# A nanobody against the protein component of ribonuclease P

The surface covered by this nanobody spanned a helix, several neighbouring strands and loops bearing basic side chains. It belonged to the protein component of ribonuclease P from Gammaproteobacteria, part of the enzyme that trims precursor tRNA. All structures and binding changes below came from computation, with nothing measured.

Target: MTASNPSQALLRRTAGFPRLKRLTKAKDFGRVFANPTRSSDRYFTALSHPNTGNTARLGLTVSRRIARNAVDRNRLKRLVREVFRCQQDLPLLDFVVLANKAAPAAENRVLRDSLQRHFDILVARMD

Starting nanobody: EVQLVESGGGVVQPGGSLRLSCVASRIFDDLFPEAWYRQTPGNQRDWLATIVFDDFEFYADSVKGRFTVSRDNAKNTVYLQMNSLRPEDTALYYCRDYYGRYWGQGTLVTVSS

Numbering runs sequentially along each chain, without an antibody scheme. Every edit was to the binder, and each variant was built on and compared with the best design so far.

## Variant 1

Val52Leu + Phe58Tyr + Tyr98Leu was predicted to bind worse. In CDR2, Val52 had rested on target Leu98, and Phe58 on target Phe29 and Phe33. In CDR3, Tyr98 had hydrogen-bonded to target Asn100, which a leucine side chain cannot do. No reliable pose emerged, and the starting design was retained.

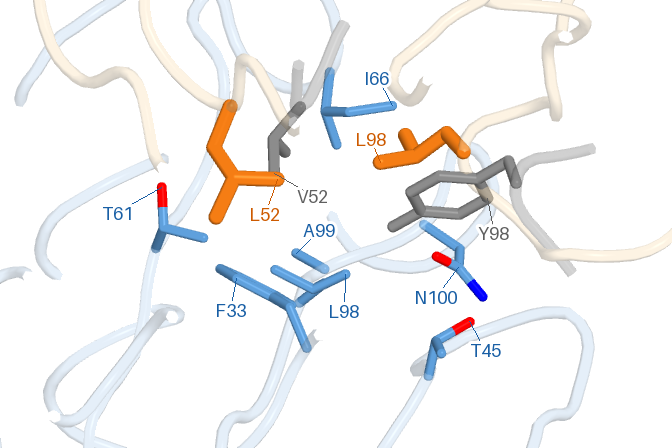
Tyr98Leu and Val52Leu near target Phe33, Leu98 and Asn100, with old side chains gray, new ones orange and target residues blue. The close-ups each come from a single predicted structure, whose polar contacts are dashed; some don't hold up in repeat predictions, and the text doesn't count them.

## Variant 2

With Phe32Val + Val52Leu + Phe58Tyr, predicted affinity fell. Phe32 in CDR1 had lain against target Arg65, but the variant could not be placed with confidence and was dropped. The two edits shared with variant 1 came under suspicion, though neither was isolated.

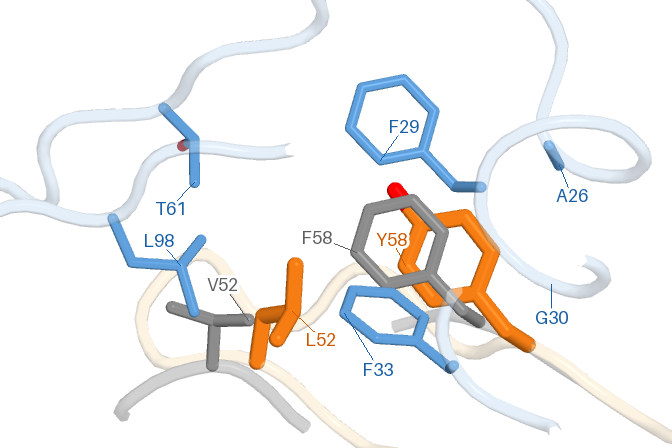
Phe58Tyr and Val52Leu beside target Phe29, Phe33 and Leu98.

## Variant 3

Provided Phe32Ile was present, the binder's modelled hold tightened. The aromatic ring had packed against target Arg65, whereas isoleucine found no consistent partner, so the contacts did not explain the gain. The edit was carried forward.

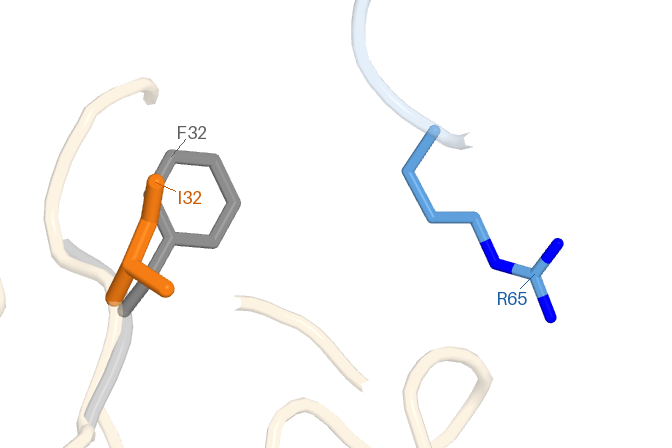
Phe32Ile beside target Arg65.

## Variant 4

For the Thr50Met + Phe53Trp + Phe56Gln + Gly100Asp variant, computed affinity declined sharply. Thr50 had touched target Phe33, Phe53 the loop holding target Ser63, Arg65 and Ile66, and Phe56 target Thr61. Gly100 had only grazed target Arg38. Extra bulk at 50 and 53 may have crowded the interface, but no dependable pose was available to confirm it. The edits were discarded.

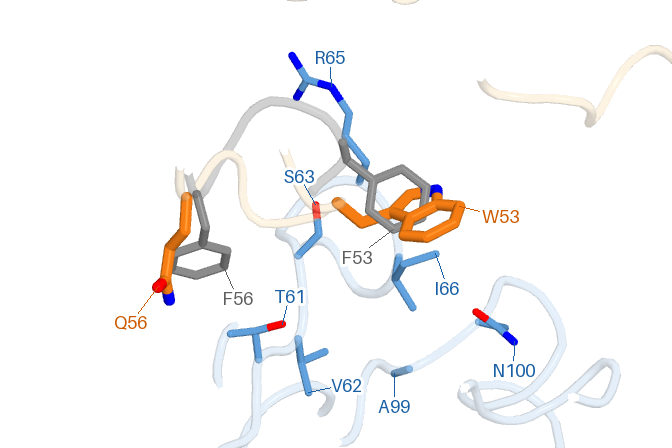
Phe53Trp and Phe56Gln near target Thr61, Ser63 and Arg65, with the variant overlaid on the earlier design's pose.

## Variant 5

For Val52Thr + Phe53Ser + Phe56Lys + Tyr98Trp, the prediction was much weaker binding. Three nonpolar CDR2 side chains that had met target Leu98, Ile66 and Thr61 became polar, and lysine added positive charge near a basic surface. Tryptophan also lacked the hydroxyl of Tyr98, which had bonded to target Asn100. The pose was uncertain, and nothing was kept.

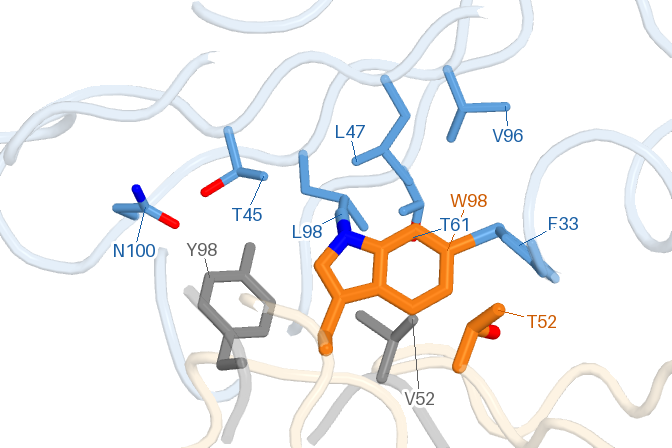
Tyr98Trp and Val52Thr near target Thr45, Leu98 and Asn100.

## Variant 6

With Phe53Asp + Asp54Thr + Tyr99Val + Arg101Asp, predicted affinity rose. Asp53 hydrogen-bonded to target Ser63 and formed a salt bridge with target Arg65, while Thr54 gave up the one Asp54 had made there. Val99 traded packing on target Ser40 and Asn100 for a backbone hydrogen bond to target Arg38. Asp101 paired with that same arginine, where Arg101 had made no lasting contact.

The pose shifted: binder Tyr98 moved from target Thr45 and Leu98 onto Phe33, and framework Tyr37 bonded to the backbone of target Ala34. Better charge matching plausibly helped, though no edit was isolated. All four were adopted.

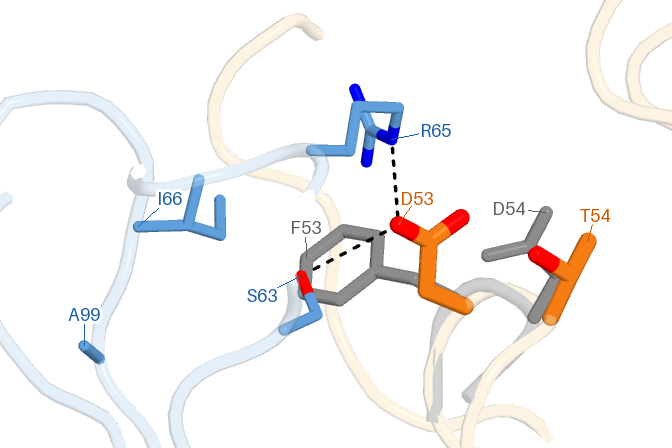
Phe53Asp and Asp54Thr beside target Ser63, Arg65 and Ile66.

## Variant 7

Provided Glu34Met + Phe58Tyr + Gly100Thr were present, the hold was expected to tighten. Tyr58 kept the phenylalanine's contacts with target Ala26, Phe29 and Phe33, and neither Met34 nor Thr100 engaged the target steadily. Binder Asp29 gained a salt bridge to target Arg65, while Val99 lost its backbone bond. The source of the gain was unclear, but tyrosine at 58 was evidently tolerated. This became the best design so far.

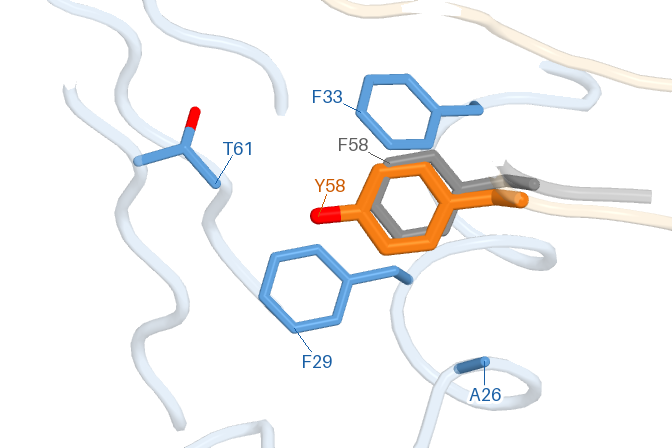
Phe58Tyr beside target Ala26, Phe29 and Phe33.

## Variant 8

For the Asp29Glu variant, computed affinity held about steady. This CDR1 aspartate had formed salt bridges with target Arg65 and Lys101, whereas the longer glutamate made only a backbone hydrogen bond to Arg65. Those bridges therefore seemed dispensable. Asp29 stayed.

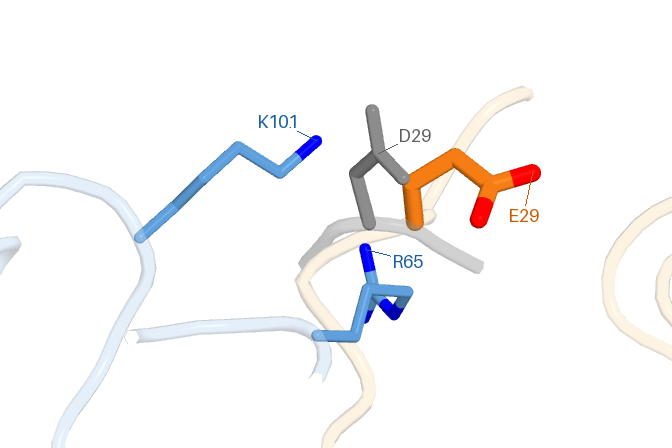
Asp29Glu near target Arg65 and Lys101.

## Variant 9

Thr50Leu + Val52Gly + Asp53Glu + Phe56Tyr was predicted to bind far worse. Glycine removed a side chain that had packed on target Phe33 and Leu98, leucine enlarged another Phe33 contact, and glutamate lengthened the acid serving target Ser63 and Arg65. Tyrosine added a hydroxyl near target Thr61. Without a trustworthy pose the cause stayed open, and the set was rejected.

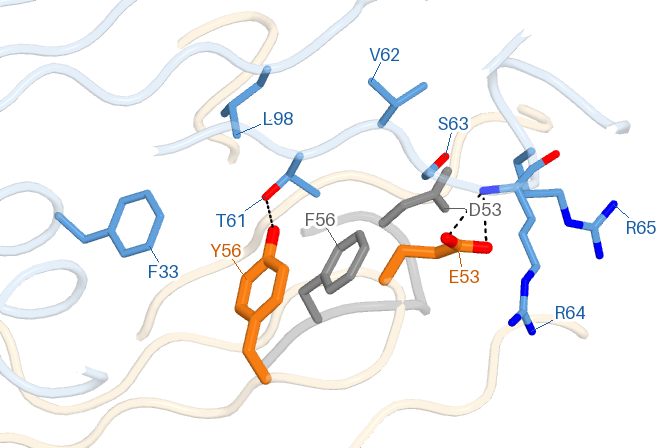
Asp53Glu and Phe56Tyr near target Thr61, Ser63 and Arg65.

## Variant 10

With Pro33Gly + Tyr58Arg + Val99Asp, predicted affinity fell steeply. Gly33 nearly lost the proline's contact with target Leu98. Arg58 still met target Ala26, Phe29 and Phe33, but brought a charge to a nonpolar patch, a likely cost. New hydrogen bonds from Asp99 to target Arg38, Ser40 and Thr45 did not rescue the variant, which was set aside.

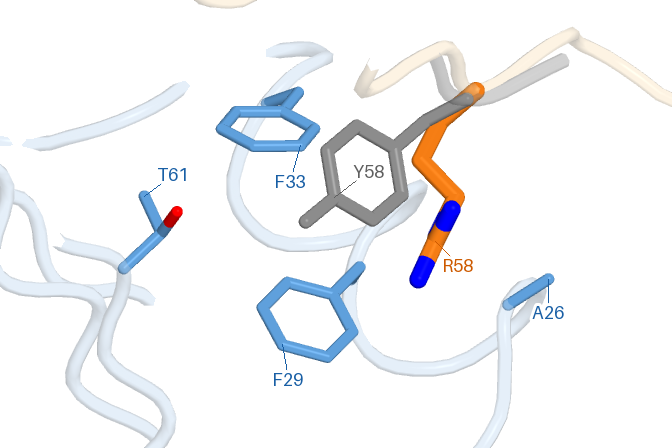
Tyr58Arg beside target Ala26, Phe29 and Phe33.

## Variant 11

Provided Val52Ile was present, the modelled hold loosened greatly. Isoleucine touched target Phe33 and Leu98 just as valine had. Elsewhere, binder Tyr58 left target Ala26, and Asp29 lost both salt bridges as Asp30 took over target Arg65. The extra carbon may have been hard to accommodate among these neighbours. Valine was retained.

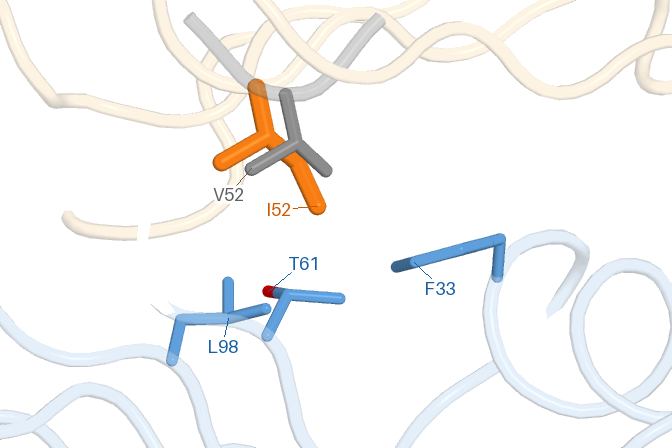
Val52Ile beside target Phe33, Thr61 and Leu98.

## Variant 12

For the Asp30Glu + Asp53His + Val99Ile variant, computed affinity declined. His53 lay against target Ser63 and Ile66 without the aspartate's hydrogen bond or salt bridge, a plausible cause. Glu30 lost a faint contact with target Lys101, and Ile99, like valine, only brushed the target's strands. None was carried forward.

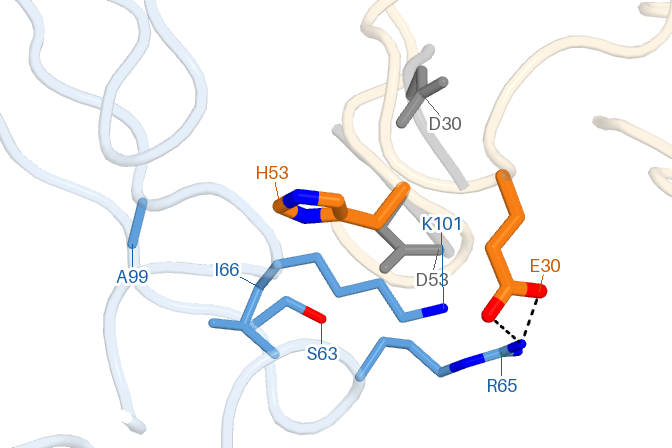
Asp53His and Asp30Glu near target Ser63, Arg65 and Lys101.

## Variant 13

For Thr50Tyr + Tyr58Val + Asp101Trp, the prediction was much weaker binding. The edits put a large ring where threonine had met target Phe33, removed the ring covering target Phe29, and eliminated the acid paired with target Arg38. Any of these could have mattered, and no convincing pose was found. The variant was dropped.

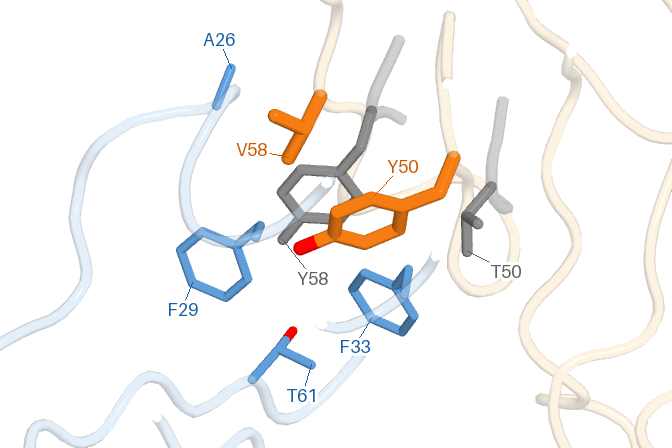
Tyr58Val and Thr50Tyr near target Ala26, Phe29 and Phe33.

## Variant 14

With Asp29Gln + Asp53Tyr + Tyr98Val, predicted affinity fell markedly. Gln29 replaced its salt bridges with a hydrogen bond to target Lys101. Tyr53 bonded to the backbone of target Thr61 and Ala99 but lost the pairing with Arg65. Val98 made a backbone bond to target Arg38 while giving up Phe33 and Pro36, and framework Trp47 also left target Phe33. Uncovering that ring may have been costly. The edits were not kept.

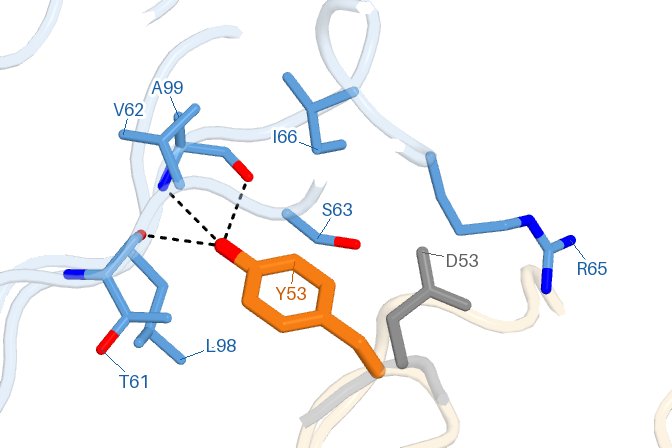
Asp53Tyr near target Thr61, Ser63, Arg65 and Ala99.

## Variant 15

Provided Pro33Ala + Val52Ile + Phe56Ser were present, the hold was expected to tighten. Ala33 scarcely reached target Leu98, and Ser56 relinquished target Thr61. Ile52 now packed on Thr61 as well as target Phe33, while binder Ile32 settled onto target Leu98 and Asn100. Asp29 and Asp53 loosened their ties to target Arg65.

Since Val52Ile alone had fared badly, the smaller residues at 33 and 56 may have made room for it. All three edits were carried forward.

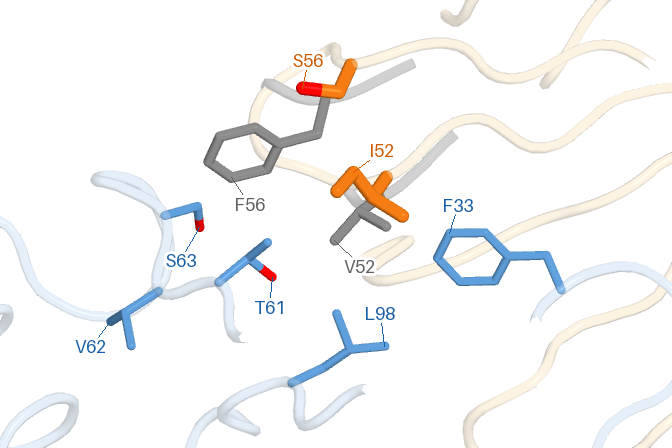
Val52Ile and Phe56Ser beside target Phe33, Thr61 and Leu98.

## Variant 16

For the Asp30Glu + Arg96Phe + Thr100Tyr variant, computed affinity was essentially unchanged. Glu30 preserved the salt bridge to target Lys101, Phe96 lost the arginine's contact with target Pro36, and Tyr100 skimmed target Arg38 as threonine had. These positions appeared tolerant, and the best design so far stood.

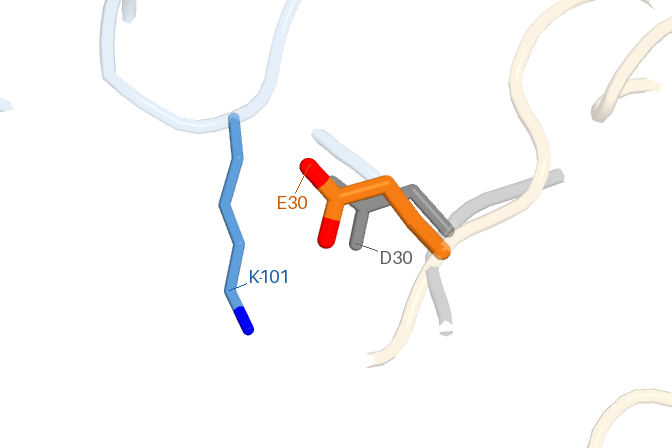
Asp30Glu beside target Lys101.

## Variant 17

Thr50Glu + Asp53Gly + Thr100Tyr was predicted to bind far worse. Glutamate put a charge where threonine had touched target Phe33, and glycine removed the side chain bonded to target Ser63. No reliable pose emerged. Tyr100 had been tolerated in variant 16, so the CDR2 edits were the likelier cause. The set was discarded.

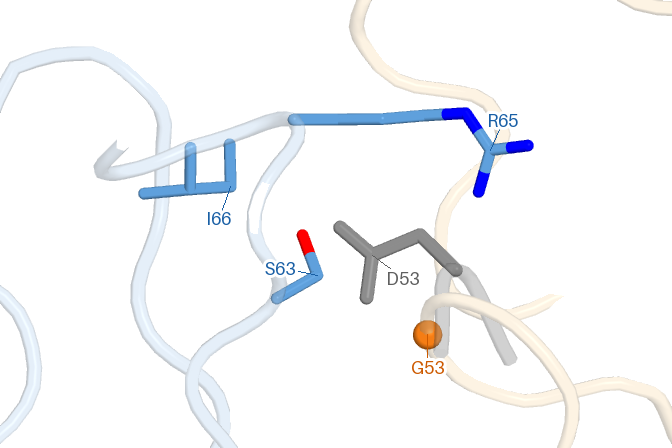
Asp53Gly near target Ser63, Arg65 and Ile66, with the variant overlaid on the earlier design's pose.

## What the predictions favored

The overall best was variant 15, which combined its own edits with those of variants 3, 6 and 7. It had a confidently modelled interface and was predicted to bind far better than the start.

Final nanobody: EVQLVESGGGVVQPGGSLRLSCVASRIFDDLIAMAWYRQTPGNQRDWLATIIDTDSEYYADSVKGRFTVSRDNAKNTVYLQMNSLRPEDTALYYCRDYVTDYWGQGTLVTVSS

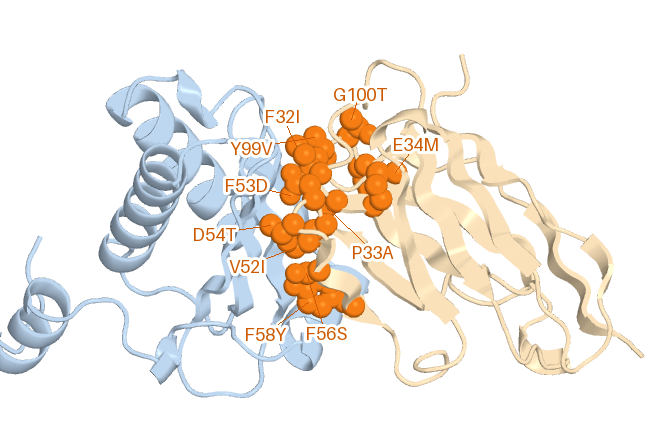
The final complex, with the target pale blue, the binder pale orange and side chains that differ from the start as orange spheres.

The predictions favored enclosing target Phe33 with binder Trp47, Thr50, Ile52, Tyr58 and Tyr98, with Tyr37 and Tyr98 bonding to the nearby backbone. That patch appeared to suit rings at 58 and 98, a small uncharged residue at 50, and isoleucine at 52 only alongside smaller neighbours. Binder Ile32 added nonpolar cover over target Ile66 and Leu98.

Around this core, the models favored acids: Asp101 at target Arg38, Asp29 and Asp30 at target Lys101, and Asp53 hydrogen-bonded to target Ser63. They argued against enlarging Thr50, replacing Asp53, removing the rings at 58 or 98, and placing charge against target Phe33, although each of those warnings rested on variants with several edits.